Client: Which surface of the target does this minibinder cover?

Consultant: The target is ComR, an HTH-type transcriptional repressor from Pseudomonadota. The binder lies across a mostly helical face, with aromatic and aliphatic side chains in the middle and charged ones at the rim. All structures and binding effects here are computed predictions, not experimental findings.

Client: Here is the target sequence: MSRPREFDVEEVLDKAVETFWSKGYEATSIQDLVENMGIHRGSLYAAFGDKQRLFLTVLDRYRKVVVRKLLDILDTDASGKAAIRHFFATVIEHVITGGPLRGCLVTNSAVERGLSDPDTAKKVSLCVAQLEDGFYKALLRDQSTCELDNQRDLRALARYLTCNLQGLLVIGKIRSDPLQALE

And the starting binder: MDDLKEIIKEAKETGNPHAGVVFFSYKEYAKSKGKDNVTLDDIIDGMLENLEKMSDDEIEKLIKEN

Folding the sequences together gives this model.
Amino acid sequence: MSRPREFDVEEVLDKAVETFWSKGYEATSIQDLVENMGIHRGSLYAAFGDKQRLFLTVLDRYRKVVVRKLLDILDTDASGKAAIRHFFATVIEHVITGGPLRGCLVTNSAVERGLSDPDTAKKVSLCVAQLEDGFYKALLRDQSTCELDNQRDLRALARYLTCNLQGLLVIGKIRSDPLQALE
Amino acid sequence: MDDLKEIIKEAKETGNPHAGVVFFSYKEYAKSKGKDNVTLDDIIDGMLENLEKMSDDEIEKLIKEN
Repeated sequence: MSRPREFDVEEVLDKAVETFWSKGYEATSIQDLVENMGIHRGSLYAAFGDKQRLFLTVLDRYRKVVVRKLLDILDTDASGKAAIRHFFATVIEHVITGGPLRGCLVTNSAVERGLSDPDTAKKVSLCVAQLEDGFYKALLRDQSTCELDNQRDLRALARYLTCNLQGLLVIGKIRSDPLQALE
Repeated sequence: MDDLKEIIKEAKETGNPHAGVVFFSYKEYAKSKGKDNVTLDDIIDGMLENLEKMSDDEIEKLIKEN
């Protein structure tokens, strides 16, 4: 029989996001999740299945909240170039100055599990595709206003920006100062 | 420097095949400006300069080779 008062799934998931984001998949135990999420072990299994299924749900939550906020930056400025600049400045600030050196959950998950878990690879690919499309739309705005040559291949440019993003996030995860790492 | 190349190679092997684009972009920009210190704005400026100056074919080649 379920408890009379159900926990808030989104609030509990956000705590799971923080746990996996800081510790990674392999290093996170069920006990870590129970403690940080503030629910009983039985409730975790009943609501989310096992650690793997919870992790995939966490990746979806991260995409819908964190990745979405980054995509909103790309949509905000009428100038696509300005939006892209603000996007990268925000990302770099979070990597360099924004608390624990935990990087990006999507990128971290790609590195840790992308070759070993096809379901993780699919979730990562979706996030990457959404970010690439965000860059594409920003570039399209500049092309529409003649700020960018209308002969340029916007998909190639969007892929280039996406590659830069992923590389920066990997470097930022591994080094405390990505500028020093480039030296 | 060799540490960064090794990290990028490892990332490519584990599912982030495009990390080398970052390394190329920042190194070429820093060299072109004669700078020893690369700031946050320099990283962004270098990336945007390459986007404007490199042909689409050069960009595709860079992505595929890294």

Consultant: The binder has 66 residues, so every higher number belongs to the target. Each variant is made from the incumbent, the best design so far, and compared with it.

Client: Does Leu51Val + Ser55Asn improve binding, or is it a liability?

Consultant: Neither; it's predicted to be neutral, so the starting design stays. In binder helix 3, valine keeps leucine's contacts with the target's Leu157, Tyr160 and Leu161 and its backbone hydrogen bond to Arg152, suggesting that a smaller hydrophobic side chain suffices. Loop residue 55 loses only a glancing contact with Arg152.

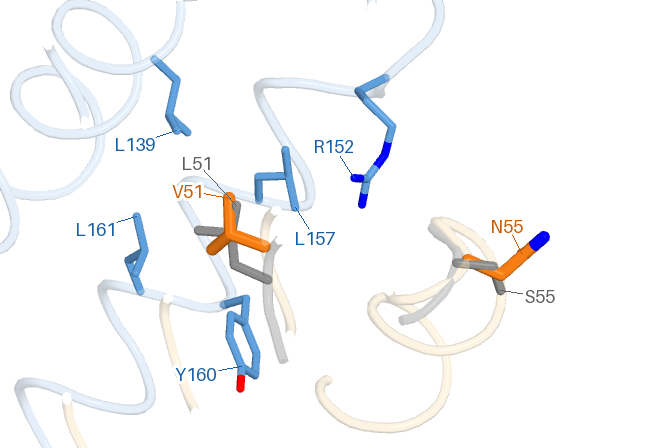
Leu51Val + Ser55Asn near Arg152, Leu157, Tyr160 and Leu161, with old side chains gray, new ones orange and target residues blue. Each close-up shows one of several predicted models, with close polar atoms joined by dashes; the text goes by what most predictions agree on, which may be fewer bonds.

Client: Does Thr14Leu + Asn50Tyr + Leu62Pro give better affinity than the incumbent?

Consultant: No, far poorer predicted affinity, with no reliable binding mode. In the incumbent, Thr14 grazes the target's Val111, Asn50 hydrogen-bonds to Tyr160, and Leu62 rests against that ring. Tyrosine may crowd the site and proline may disrupt binder helix 4, but their effects can't be separated.

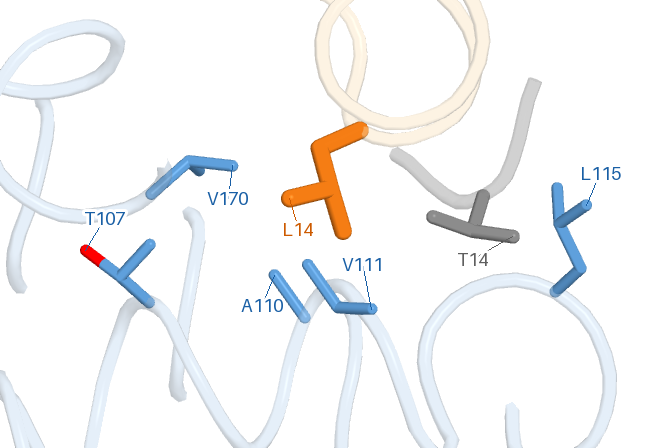
Thr14Leu laid onto the earlier design's pose, near Ala110, Val111 and Leu115.

Client: What is the binding consequence of Ala19Asp + Ile59Leu?

Consultant: Decline, as predicted. The variant's placement is uncertain. Ala19, in binder helix 2, sits close to the target's Gly167, where a carboxylate could be hard to accommodate. Ile59 lies against Tyr160, and leucine's different branching may fit less well.

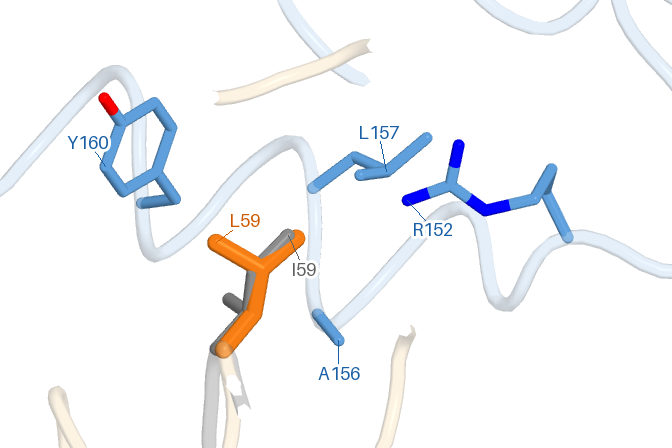
Ile59Leu near Ala156, Leu157 and Tyr160.

Client: Is Tyr26Phe + Ile59Leu worth synthesizing for tighter binding?

Consultant: No, it's predicted to bind worse, again without a dependable pose. Tyr26 touches the target's Leu182, and phenylalanine removes only its hydroxyl. The recurrence of Ile59Leu casts suspicion on it, though neither variant isolates it.

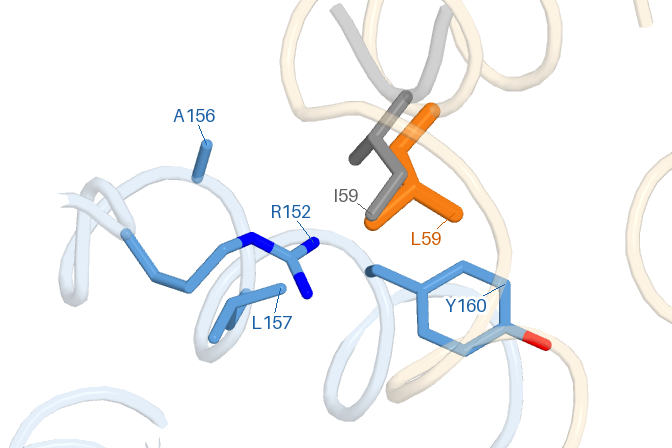
Ile59Leu beside Arg152, Ala156, Leu157 and Tyr160.

Client: Is Asn16Ser + Ser25Asp + Leu48Asp a help or a liability?

Consultant: A large predicted liability, with no trustworthy docking. The incumbent's Asn16 meets the target's Val170, Ser25 skims Asn164, and Leu48 lies along Lys81 and Arg85. Aspartate might seem suited to those basic residues, but it sacrifices leucine's nonpolar contact, probably with their aliphatic stems. The other substitutions may contribute too.

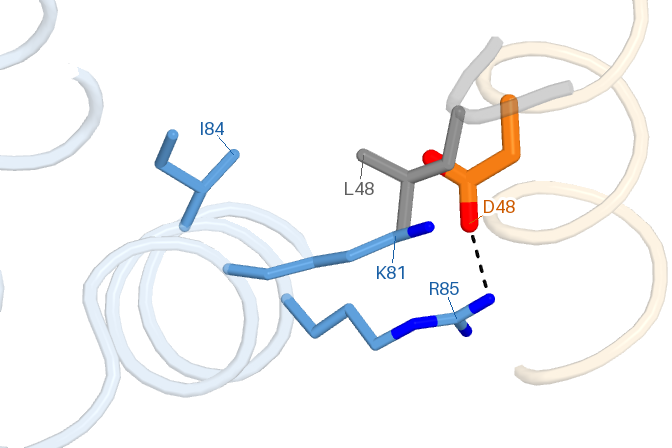
Leu48Asp near Lys81, Ile84 and Arg85.

Client: Does Leu40Met + Leu48Phe + Glu52Leu raise affinity over the incumbent?

Consultant: No, predicted affinity is poorer, and the pose is unresolved. All three sit in binder helix 3. Glu52Leu removes the charge needed for a salt bridge to the target's Lys81, while the others reshape side chains facing Ile92 and Arg85. Any of these could matter.

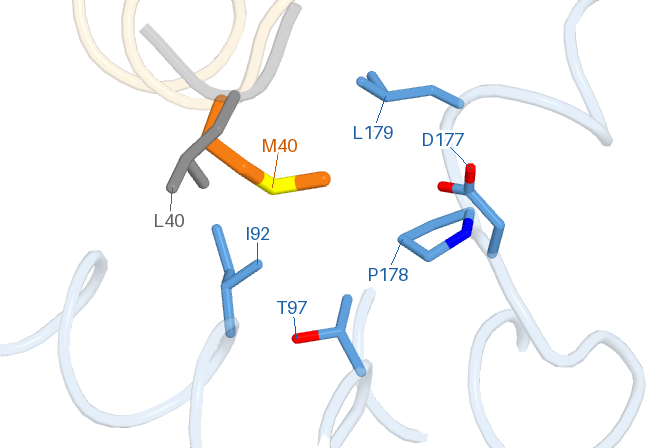
Leu40Met near Ile92, Pro178 and Leu179.

Client: Give me a verdict on Val21Ile + Met47Ile.

Consultant: Improvement, by prediction, making this the new incumbent. Ile21 keeps valine's contacts with the target's Tyr160 and Cys163. Ile47 gives up Leu161 but retains Phe88, Tyr160, Asn164 and the backbone hydrogen bond to Tyr160. The binder's Val22 also gains Leu168. Isoleucine is less flexible than methionine and larger than valine, so the pair may seat the helices more snugly.

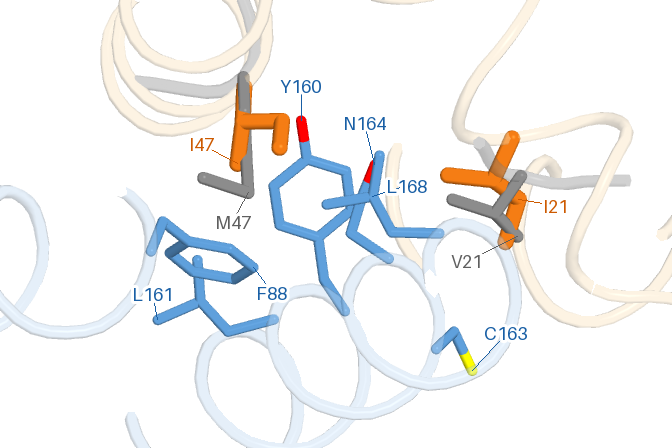
Val21Ile + Met47Ile among Phe88, Tyr160, Leu161, Cys163 and Asn164.

Client: Would Ile7Leu + Ile21Tyr + Asp41Glu be worth making?

Consultant: No, the prediction is weaker binding. Tyr21 leaves the target's Tyr160 and Cys163 for Gln166, suggesting that the ring is too large for isoleucine's place. Position 7 keeps Ile174 but loses Arg175, and Val22 loses Leu168. Position 41 has no lasting contact either way.

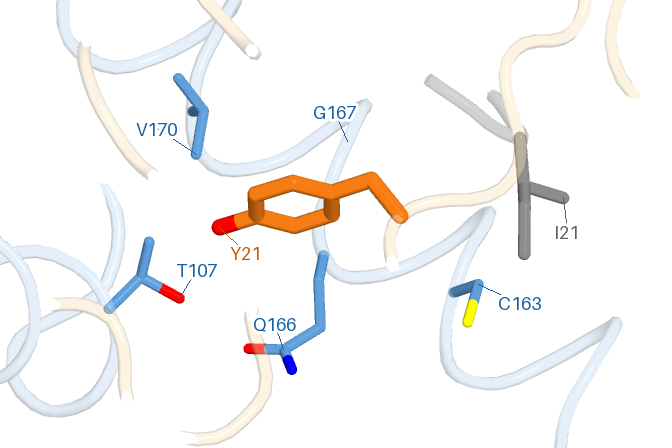
Ile21Tyr near Cys163, Gln166 and Gly167, with the old binder laid onto the new pose.

Client: Does Asn16Tyr + Val22Leu + Ile43Leu improve binding or harm it?

Consultant: It improves predicted binding greatly and becomes the incumbent. Loop residue 16 keeps the target's Val170 and trades Gln166 for Ile174, a hydrophobic patch suited to an aromatic ring. Leu22 keeps Gly167 and Leu168 but drops Asn164 and Ile171, while the binder's Ser25 gains a hydrogen bond to Asn164. Position 43 loses its faint contacts. Better fit seems likely, but no single substitution can take the credit.

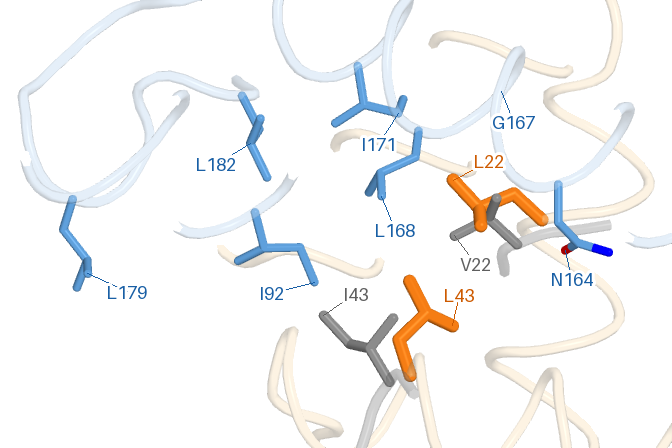
Val22Leu + Ile43Leu near Asn164, Gly167, Leu168, Ile171 and Leu179.

Client: Does Asp2Lys + Lys9Arg + Gly46Ala beat that incumbent's affinity?

Consultant: No, predicted affinity is far poorer. Lys2 removes a like-charge pairing with the target's Glu183 but finds no partner. Position 9 stays off the target, and position 46 still just brushes Tyr160. The binder's Ile8 loses Ile171 while Ile47 picks up Phe88. These shifts hardly explain so large a drop.

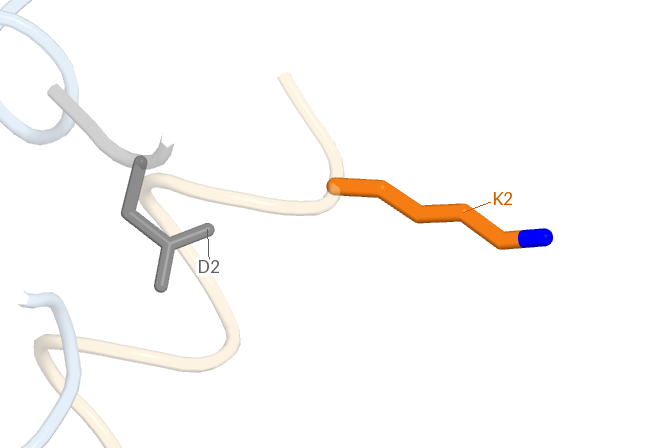
Asp2Lys, with the old binder laid onto the new pose and no target residue close enough to draw.

Client: How would you sum up Lys9Arg + Ala19Met + Met54Ala?

Consultant: Decline, and a steep predicted one. Where alanine only grazed the target's Gly167, Met19 reaches Gly167, Val170 and Ile171. Arg9 stays unengaged, and Ala54 keeps the backbone hydrogen bond to Arg152. Some contacts appear elsewhere, but in binder helix 4, Glu60 loses Ala156 and Leu62 loses Tyr160. The added bulk may shift the binder.

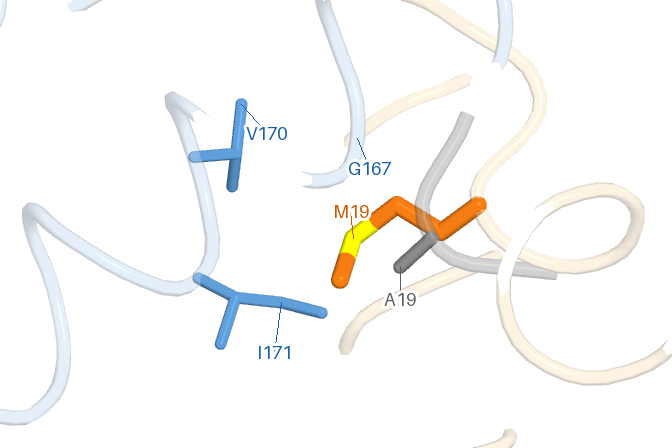
Ala19Met near Gly167, Val170 and Ile171.

Client: Should I synthesize Asp41Ser + Asn50Thr + Lys64Glu for tighter binding?

Consultant: No, it's expected to bind worse. Thr50 meets the target's Tyr160 more fully than asparagine does, Ser41 comes just within reach of Glu183, and position 64 stays clear. The contacts don't explain the loss, though threonine's low helix propensity could contribute.

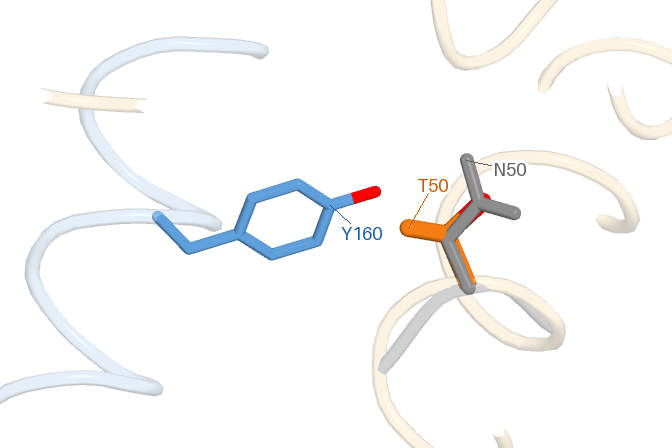
Asn50Thr beside Tyr160.

Client: Is Ser25Asn + Asp41Ser a gain or a liability?

Consultant: Neither; predicted binding is about the same, and the incumbent stays. Asn25 keeps serine's hydrogen bond to the target's Asn164 and adds one to Tyr160, while Ser41 merely skims Ile92. An extra hydrogen bond may only repay the cost of shedding water. Asp41Ser seems tolerated, pointing to the other substitutions in the previous variant.

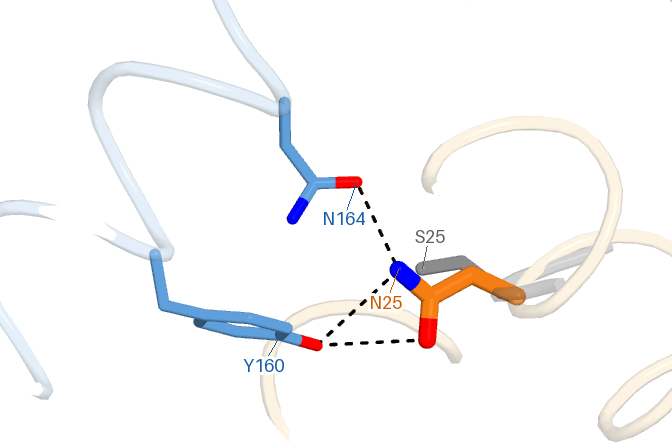
Ser25Asn beside Tyr160 and Asn164.

Client: Does Ala19Met + Asn50Thr give better affinity than the incumbent?

Consultant: No, much poorer in the prediction. Met19 again spreads over the target's Gly167, Val170 and Ile171, Thr50 leans on Tyr160, and Ser25 gains a hydrogen bond to that tyrosine. Every variant enlarging Ala19 has fared worse, suggesting there is little room opposite Gly167, although none changes it alone.

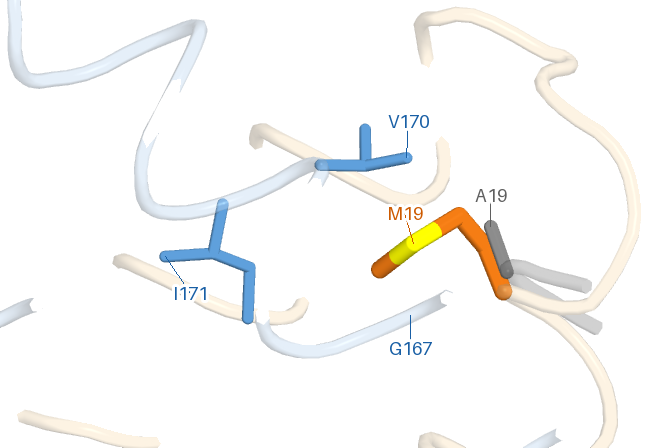
Ala19Met facing Gly167, Val170 and Ile171.

Client: What verdict describes Asp2Ser + Ser55Trp + Ile63Phe?

Consultant: Decline, predicted to be severe, with no credible bound arrangement. Ser2 removes the charge near the target's Glu183. The others put large rings where Ser55 skirts Arg152 and Ile63 rests on Arg159 and Tyr160. Crowding in and around binder helix 4 is plausible but unproven.

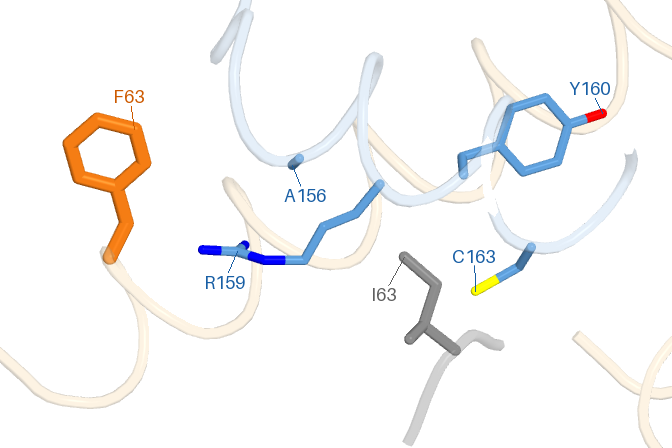
Ile63Phe laid onto the earlier design's pose, near Arg159, Tyr160 and Cys163.

Client: Is Asp2Pro + Ile7Phe + Ile47Phe worth synthesizing?

Consultant: No, it's predicted to bind far worse and can't be placed reliably. Pro2 also removes that charge. The incumbent's Ile7 touches the target's Ile171, and Ile47 fits against Tyr160 and Asn164. A rigid ring may overfill either site, especially the central one at 47.

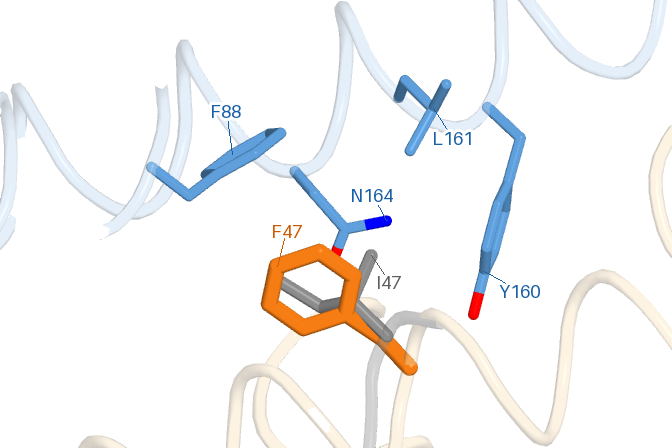
Ile47Phe among Phe88, Tyr160, Leu161 and Asn164.

Client: Does Pro17Ile + His18Trp improve binding, or is it a liability?

Consultant: It's a major predicted liability. Trp18 adds a hydrogen bond to the target's Gln166 but loses histidine's contact with Cys163, and Ile17 loses proline's light touch on Gly167 and Val170. Although Tyr16 gains Val111 and Leu22 gains Ile171, losing proline's rigidity may unsettle this binder loop.

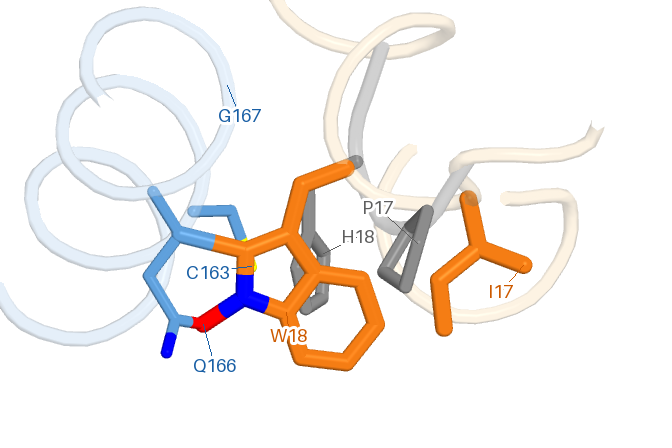
Pro17Ile + His18Trp near Cys163, Gln166 and Gly167.

Client: Which design comes out best overall?

Consultant: The one carrying Asn16Tyr + Val21Ile + Val22Leu + Ile43Leu + Met47Ile. It is predicted to bind far better than the start, and its interface is modelled with confidence.

Its sequence is: MDDLKEIIKEAKETGYPHAGILFFSYKEYAKSKGKDNVTLDDLIDGILENLEKMSDDEIEKLIKEN

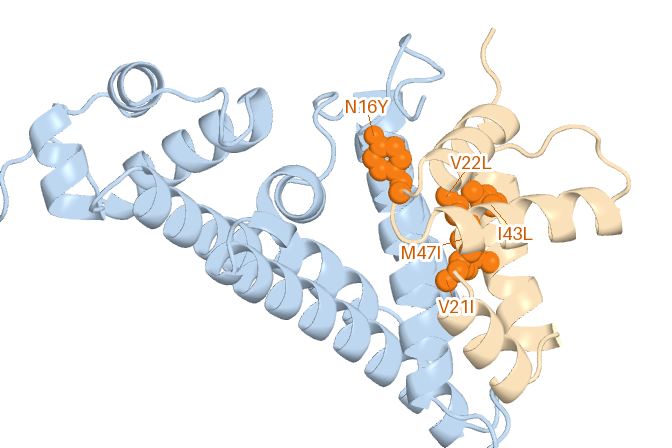
The final complex, with the target pale blue, the binder pale orange and side chains that differ from the start as orange spheres.

Client: So what does this target want from a binder?

Consultant: The predictions favor aliphatic side chains around the target's Tyr160, supplied by the binder's Ile47, Leu51, Ile59, Leu62 and Ile63. Leu40 and Ile44 cover the neighboring patch around Ile92. Farther along the target, they favor Ile21 against Cys163, Leu22 over Gly167 and Leu168, and Tyr16 on Val170 and Ile174, with a small polar residue at 25 bonding to Asn164.

At the rim, the best design keeps acidic partners for the target's basic residues: Asp45 for Arg85, Glu52 for Lys81 and Asp56 for Arg152, which also bonds to the binder's backbone.

The predictions argue against enlarging Ala19, putting aromatic rings at 21, 47 or 63, charging position 48, placing proline in helix 4, or replacing Pro17 and His18 together. Those cautions are inferences from combined substitutions. Throughout, well-matched shape appears to count for more than added contacts.